# Pairing with a strand and covering its flanks: a minibinder for an RNase H domain

How does a small protein grip a surface that is part exposed backbone and part hydrocarbon? A strand edge needs hydrogen bonds in register, hydrophobic side chains need cover, and polar groups around the rim need either water or a partner. This site, on an RNase H type-1 domain-containing protein from Brassica cretica, posed all three problems.

The target sequence was: MHGTGDQNGLVGLYWYVSLDVLVDNNPVVTQVISLGNICLLDGSWTSSAQFSGCGWVWMDSGGNIQLMRTRNFTQRESALHSEVEALRWAMENMLQHSTCQSFRTDCKELIAMIKNPQAWPSFATELERIETLQICFPDFSIIHVPRARNQISDFLAKTARSFDRELLFIGCSIPVGLPRPPQI

The starting minibinder was: MRYYNVLLPESVIDERMPTEEEALEAIRAADEIEEIEIEPGQYAKVYKDKETGEILALVLYRED

Folding the sequences together gives this model.
């Protein structure tokens, strides 16, 4: 426990006022993390692939994975198109499976598109679809996270992109202690 | 903390989180395993039915 485990001469202060509060007035990080269910998402694209990939992870406020999915789809025009498709798919899934209204991406351009779709006419069709979905999310939010904090979604998306056939998978994270899979 | 991310095909799971038993059953049903390095230190083990070529489970893991 933080308060009983003295980390330095200021442990009592840090325990009572978390490190998030000490970086203080960074309400995006602190308030977003503490506000409830979140969905981390990522798209994956490379110029020579047959398929683009996307993946998402739905987590509760304690960081426990509730659900994850990965899929590929016909190669999109660009990496940014794959990111937009990943968001669209994540939103559809959250409507179907969750009360989650908070999304995370490591793509700053995606956030810019949501804020000001008119500035992105090449994505007008895709952004119109997302705007329609947003009607179903009265408390919608999308926030940037560093790639280092989006590793599971990135891994899911890249995995799906790496196959030469259509994939659609659903899963969970199983803690250490499971038997290792057999090798052939 | 290390963990295994186990994913099953949608046709087997009704879009819900697989149970531990379901994941293990899919892994045991496979008679062919292929390992792919997705990124340095990040691996996908592909559990397949050798006769049909169908993927029965994916296990994603990292080396730390």
């Amino acid at each position: 426990m933080h308060g009983t485990g003295d980390q330095n001469g200021l442990v009592g202060l840090y325990w009572y006022v978390s490190l998030d509060v000490l970086v203080d007035n960074n309400p995006v990080v602190t308030q977003v993390i503490s506000l409830g269910n979140i969905c981390l998402l990522d798209g994956s694209w490379t110029s020579s692939a047959q398929f683009s990939g996307c993946g998402w992870v739905w987590m509760d406020s304690g960081g426990n994975i509730q659900l994850m999915r990965t899929r590929n789809f016909t190669q999109r025009e660009s990496a940014l198109h794959s990111e937009v498709e990943a968001l669209r798919w994540a939103m559809e899934n959250m409507l179907q499976h969750s009360t989650c209204q908070s999304f995370r991406t490591d793509c700053k351009e995606l956030i810019a598109m949501i804020k000001n779709p008119q500035a992105w006419p090449s994505f007008a069709t895709e952004l119109e679809r997302i705007e329609t979905l947003q009607i179903c999310f009265p408390d919608f939010s999308i926030i940037h996270v560093p790639r280092a904090r989006n590793q599971i979604s990135d891994f899911l998306a890249k995995t799906a992109r790496s196959f030469d056939r259509e994939l659609l998978f659903i899963g969970c994270s199983i803690p250490v202690g499971l038997p290792r899979p057999p090798q052939i | 903390m290390r963990y295994y991310n186990v994913l099953l095909p949608e046709s087997v799971i009704d879009e819900r989180m697989p149970t531990e038993e379901e994941a293990l059953e899919a892994i045991r049903a496979a008679d062919e395993i292929e390992e792919i390095e997705i990124e340095p230190g990040q691996y996908a083990k592909v559990y397949k039915d050798k006769e049909t070529g169908e993927i029965l489970a994916l296990v994603l893991y990292r080396e730390d």

The binder's first strand paired with the target's backbone between L168 and V176, while its other strands faced the target's F155, K158, T159 and F163. Each design was made from the incumbent, the best so far, and compared with it. However plausible, the structures and binding effects here are predictions, not measurements.

## 1. L8H/E20D/I27K

L8H/E20D/I27K was predicted to be strongly deleterious. The binder's L8 had paired with the backbone of target I170, while its helix had set E20 against target I174 and I27 against target P181 and P182. The mutant could not be placed reliably, so its contacts offered no explanation.

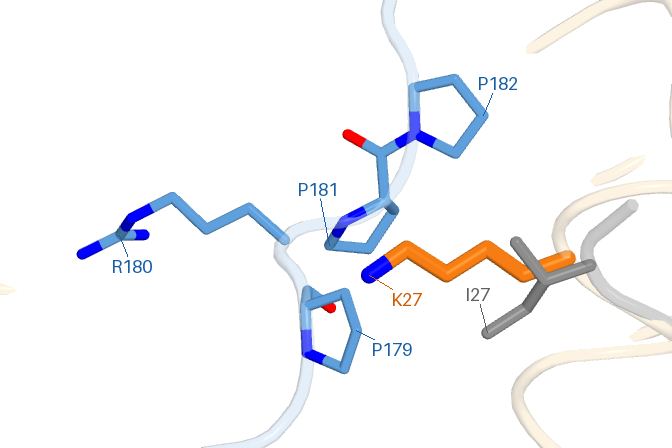
I27K, laid onto the earlier pose near target P179 to P182, with the old side chain gray, the new one orange and target residues blue. The close-ups each come from a single predicted structure, whose polar contacts are dashed; the description keeps to bonds found in a majority of the models.

## 2. I36R/K45R

I36R/K45R was predicted to be beneficial and became the incumbent. On the binder's second strand, R36 kept isoleucine's contact with target F163 and added hydrogen bonds to target S162, including its backbone. Arginine plausibly suited this boundary by offering a hydrocarbon stem and a polar tip. However, the pose shifted and R45 grazed the target's tail, so the credit could not be divided.

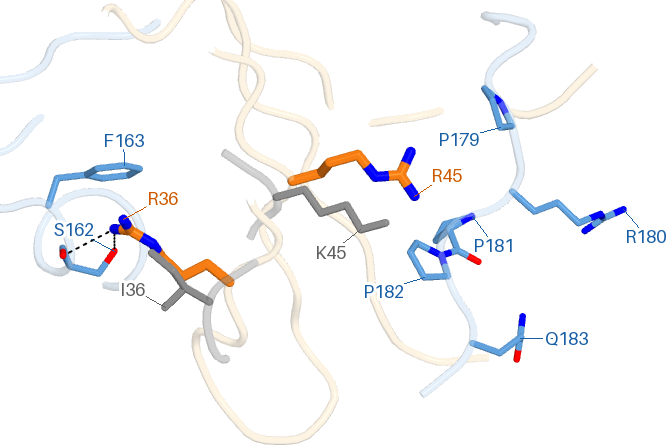
I36R and K45R with target S162, F163 and P179 to Q183.

## 3. Y3W/R36I

The prediction for Y3W/R36I was deleterious. On the first strand, tryptophan kept tyrosine's contacts with target I174 and P175 and added S173. Restoring isoleucine removed the hydrogen bonds to target S162, which seemed the likelier cost.

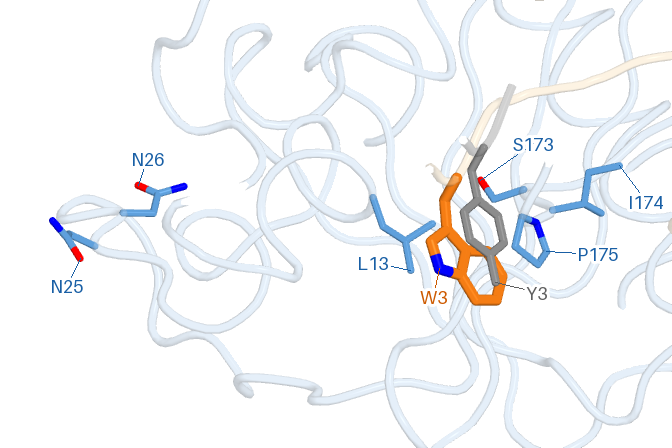
Y3W with target S173, I174 and P175.

## 4. Y43W/L58F/R62Q

Y43W/L58F/R62Q was predicted to be neutral and was not kept. Binder position 43 still touched target I184. On the fourth strand, F58 added target T159 to its contacts with F163 and F169, while Q62 lost the hydrogen bond to target Q151. The binder's V46 also left target F163, so gains and losses may have cancelled.

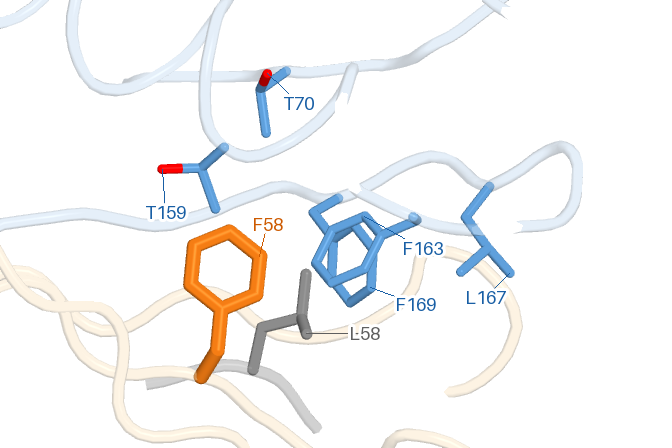
L58F with target T159, F163 and F169.

## 5. I55Q/V59Q

A pair of glutamines, I55Q/V59Q, was predicted to be deleterious. Binder loop position 55 kept target F169 but lost F163, strand position 59 lost target L178, and the pose shifted. Polar amides were probably poor substitutes for hydrocarbon against these nonpolar partners.

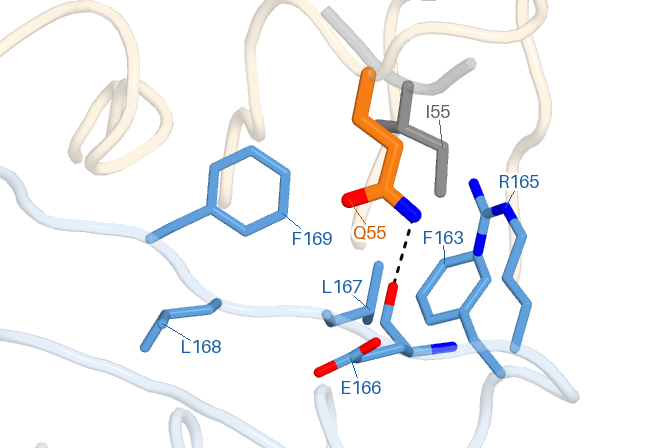
I55Q with target F163 and R165 to F169.

## 6. M17K/Q42D

M17K/Q42D, predicted to be beneficial, replaced the incumbent. In the binder's loop, lysine lay against target L67 and C172 as methionine had, and also donated a hydrogen bond to the backbone of target Q66. D42 retained glutamine's contact with target F155. The added bond was a plausible cause, though neither mutation was tested alone.

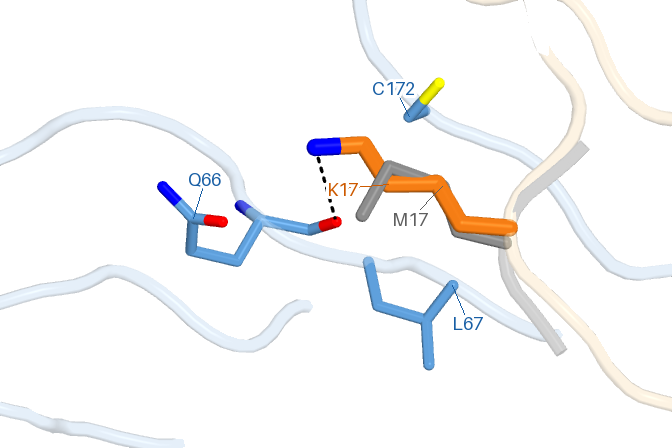
M17K with target Q66, L67 and C172.

## 7. M1L/Y43H

For M1L/Y43H the prediction was neutral, and the incumbent stayed. At the binder's N-terminus, leucine held target P175 but lost V176. Position 43 only brushed target F155 with either ring, suggesting that little depended on it.

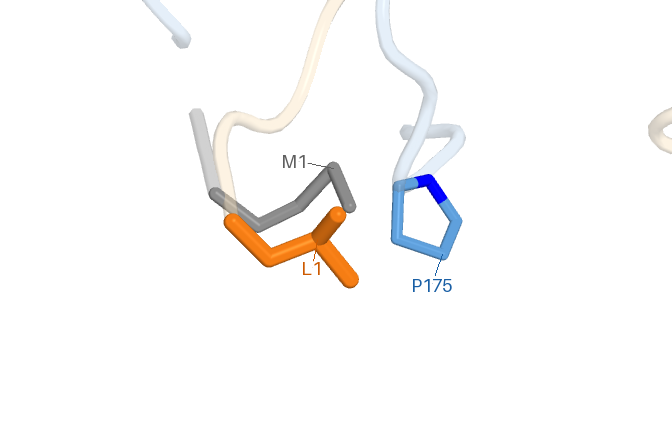
M1L beside target P175, with the old binder laid onto the new pose.

## 8. R36I/D42Y

R36I/D42Y was predicted to be deleterious. Y42 still met target F155, but I36 again gave up the bonds to target S162, and binder R62 lost target Q151. Gains elsewhere, including a salt bridge from binder E10 to target R69, apparently did not compensate.

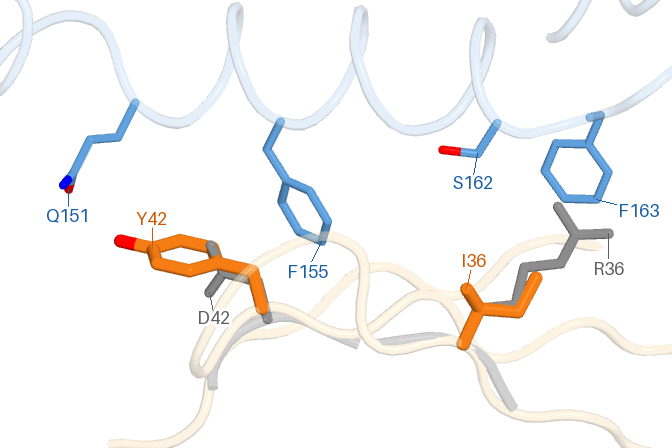
R36I and D42Y with target Q151, F155, S162 and F163.

## 9. Y3R/N5W

Y3R/N5W came out neutral in the prediction and was set aside. Where N5 had touched target M68, tryptophan also reached I152, F155 and S173. But R3 surrendered most of tyrosine's packing, and binder R2 lost its backbone bond to target V176. The first strand seemed to trade one grip for another.

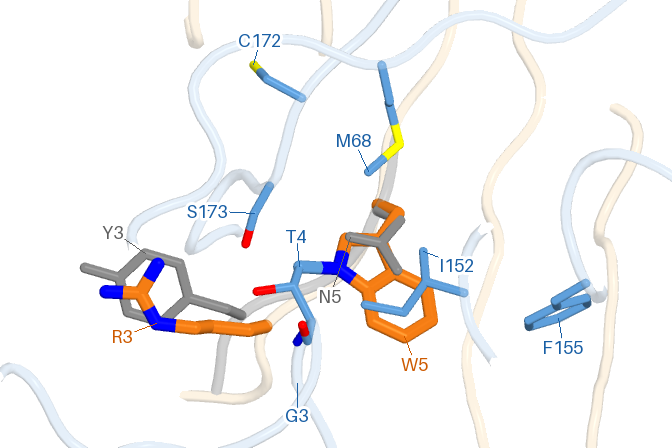
Y3R and N5W with target M68, I152, F155 and S173.

## 10. P9W/E39Q/D42Y

A strongly deleterious effect was predicted for P9W/E39Q/D42Y. Proline had rested on target F169, whereas tryptophan spread across its neighbors too, in a shifted pose. Q39 lost the salt bridge to target K158, moving to Q151 and I152, and Y42 left target F155 for M59, I65 and I152. The new contacts may have reflected displacement more than a better fit.

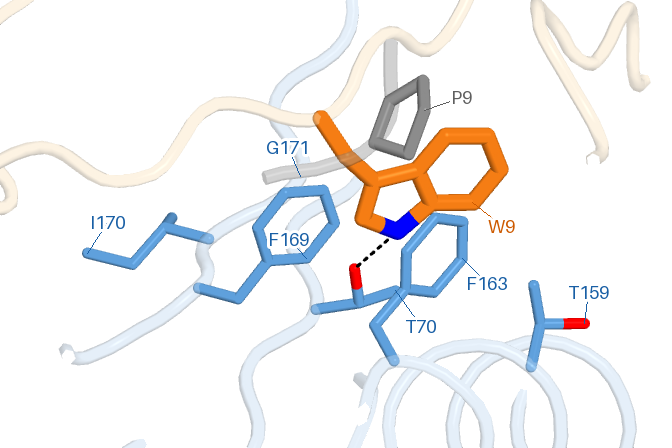
P9W with target T70, T159, F163 and F169, the old binder laid onto the new pose.

## 11. K17V/I38Q

K17V/I38Q was predicted to be strongly deleterious. Valine preserved the loop's packing but had no side-chain donor for target Q66. On the second strand, I38 had covered target F155, K158 and T159; glutamine kept F155 and hydrogen-bonded to T159, probably a poor exchange for nonpolar cover. Binder R36 also lost its bond to the backbone of target S162.

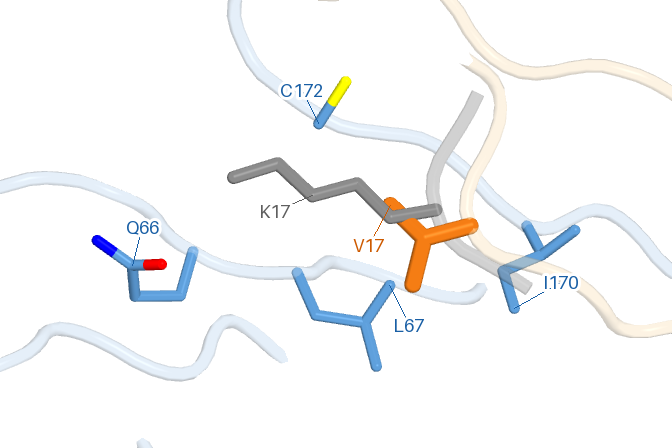
K17V with target Q66, L67, I170 and C172.

## 12. Y4F/P18Q/A44H

The prediction for Y4F/P18Q/A44H was strongly deleterious. Q18 moved from target G171 to I174, and the bulkier H44 pressed on target T159 and F163. The pose shifted, and binder positions 2 and 4 lost their backbone bonds to target V176 and I174. This unpairing plausibly mattered, but could not be traced to one mutation.

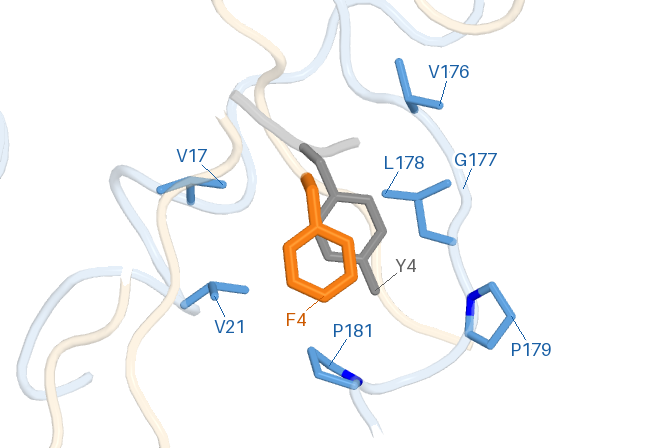
Y4F with target V176, G177, L178 and P179.

## 13. L24G/D42E

L24G/D42E was predicted to be neutral, leaving the incumbent in place. Glycine removed the binder helix's contact with target V176, while neighboring A23 gained target I174. E42 stayed on target F155 but approached the like charge of target D154, at no evident net cost.

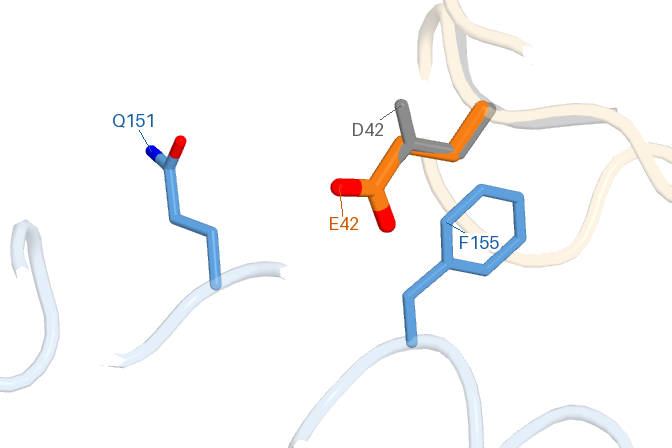
D42E with target Q151 and F155.

## 14. N5E/D14E/V46I

N5E/D14E/V46I was predicted to be beneficial and was carried forward. E5 kept target M68, reached W15 and I152, and hydrogen-bonded to S173. In the binder's loop, E14 merely grazed target I170, while I46, on the third strand, met target F163 as valine had. Glutamate's longer reach at position 5 was the most visible gain, though its effect was not isolated.

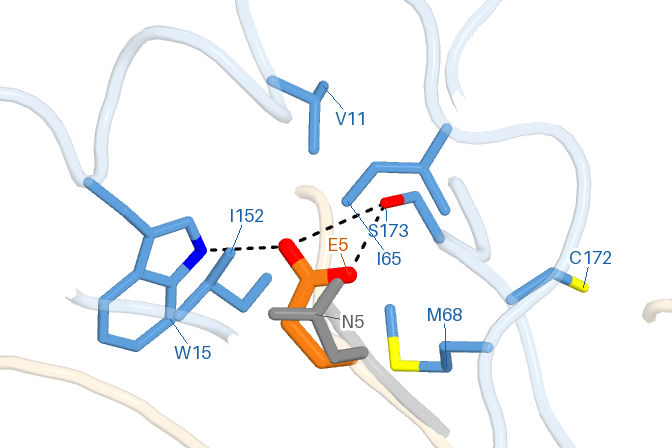
N5E with target W15, M68, I152 and S173.

## 15. E5L/P9Y/L60M

Together, E5L/P9Y/L60M were predicted to be strongly deleterious. M60 preserved leucine's contacts with target F155, L156 and T159. L5, however, lost glutamate's packing and its bond to target S173, Y9 only skimmed target F169, and binder R2 unpaired from target V176. The damage appeared to lie in the first strand.

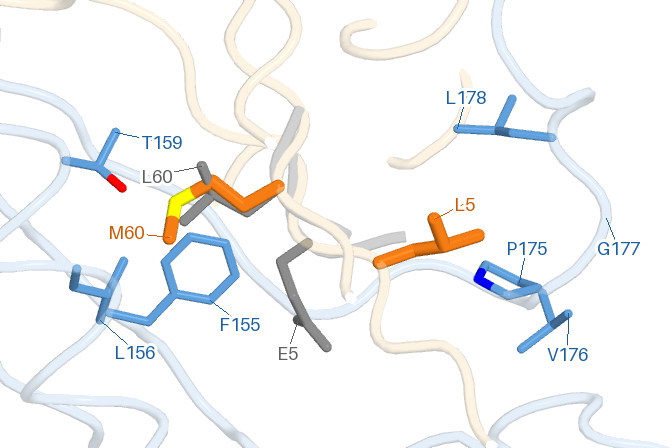
E5L and L60M with target F155, L156, T159 and P175.

## 16. R36H/I46Y

R36H/I46Y gave a deleterious prediction. Y46 still lay against target F163, but H36 made no lasting contact. Histidine was presumably unable to span target S162 and F163 as arginine had.

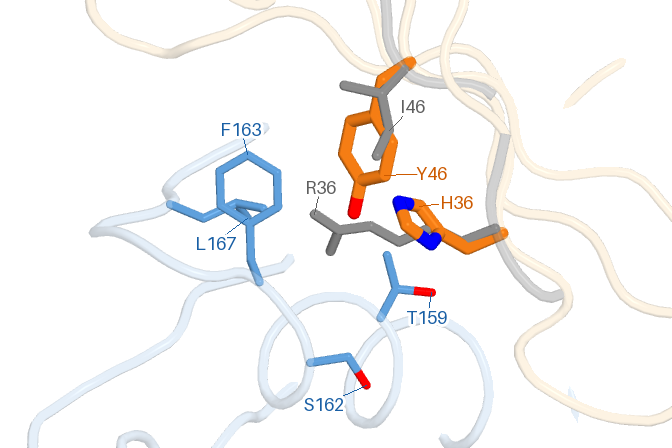
R36H and I46Y with target T159, S162, F163 and L167.

## 17. L7I/E63Y

L7I/E63Y was predicted to be strongly deleterious. In the middle of the first strand, isoleucine kept target M68, F169 and I170 but lost L156 and G171. Y63 engaged target P182 and Q183 where glutamate had been free, and the binder's N-terminus lost contacts with target P175 and V176. Either branching near the backbone or the new tail contact could have disturbed the strand.

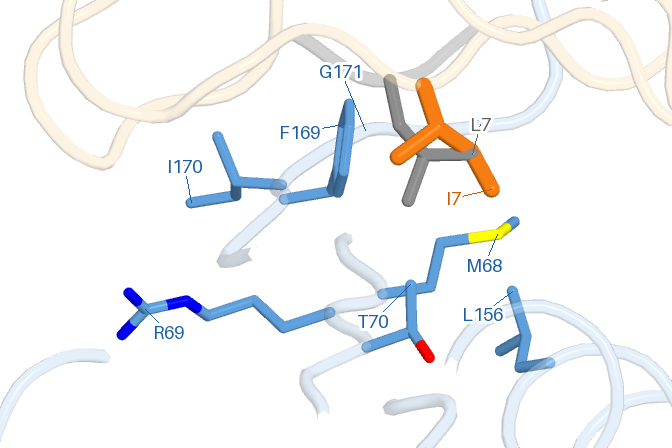
L7I with target M68, L156, F169, I170 and G171.

## What the predictions favored

The best was design 14, which carried N5E/D14E/M17K/I36R/Q42D/K45R/V46I. It was predicted to be far better than the start, with a confidently modelled interface.

Its sequence was: MRYYEVLLPESVIEERKPTEEEALEAIRAADEIEEREIEPGDYARIYKDKETGEILALVLYRED

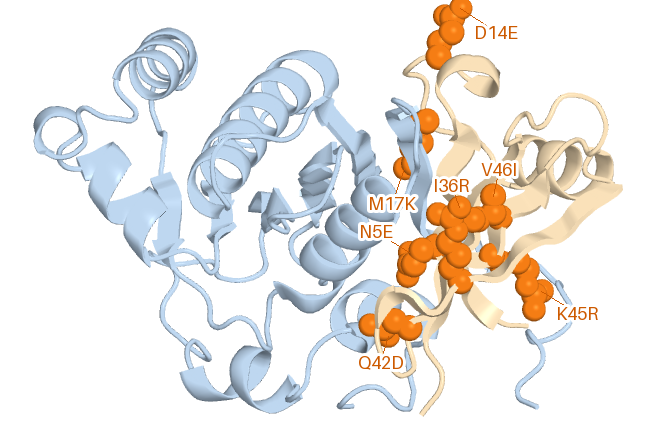
The final complex, with the target pale blue, the binder pale orange and side chains that differ from the start as orange spheres.

Because mutations came in groups, the preferences at single positions remained inferences. The predictions favored a first strand paired with target L168 to V176, retaining the binder's Y4, L7 and P9, with glutamate at position 5 bonding to target S173. Beside it, they favored hydrophobic side chains at binder positions 38, 46, 55, 58 and 60, covering target F155, T159, F163 and F169.

At the rim, they favored long side chains that both packed and made polar bonds: R36 at target S162, K17 at target Q66 and E39 at target K158. Binder position 42 accepted either acid, and positions 1, 24 and 43 seemed tolerant. The changes to avoid were replacing R36, putting glutamine into the hydrophobic cover, placing large aromatics at position 9, and adding contacts at the expense of the paired strand.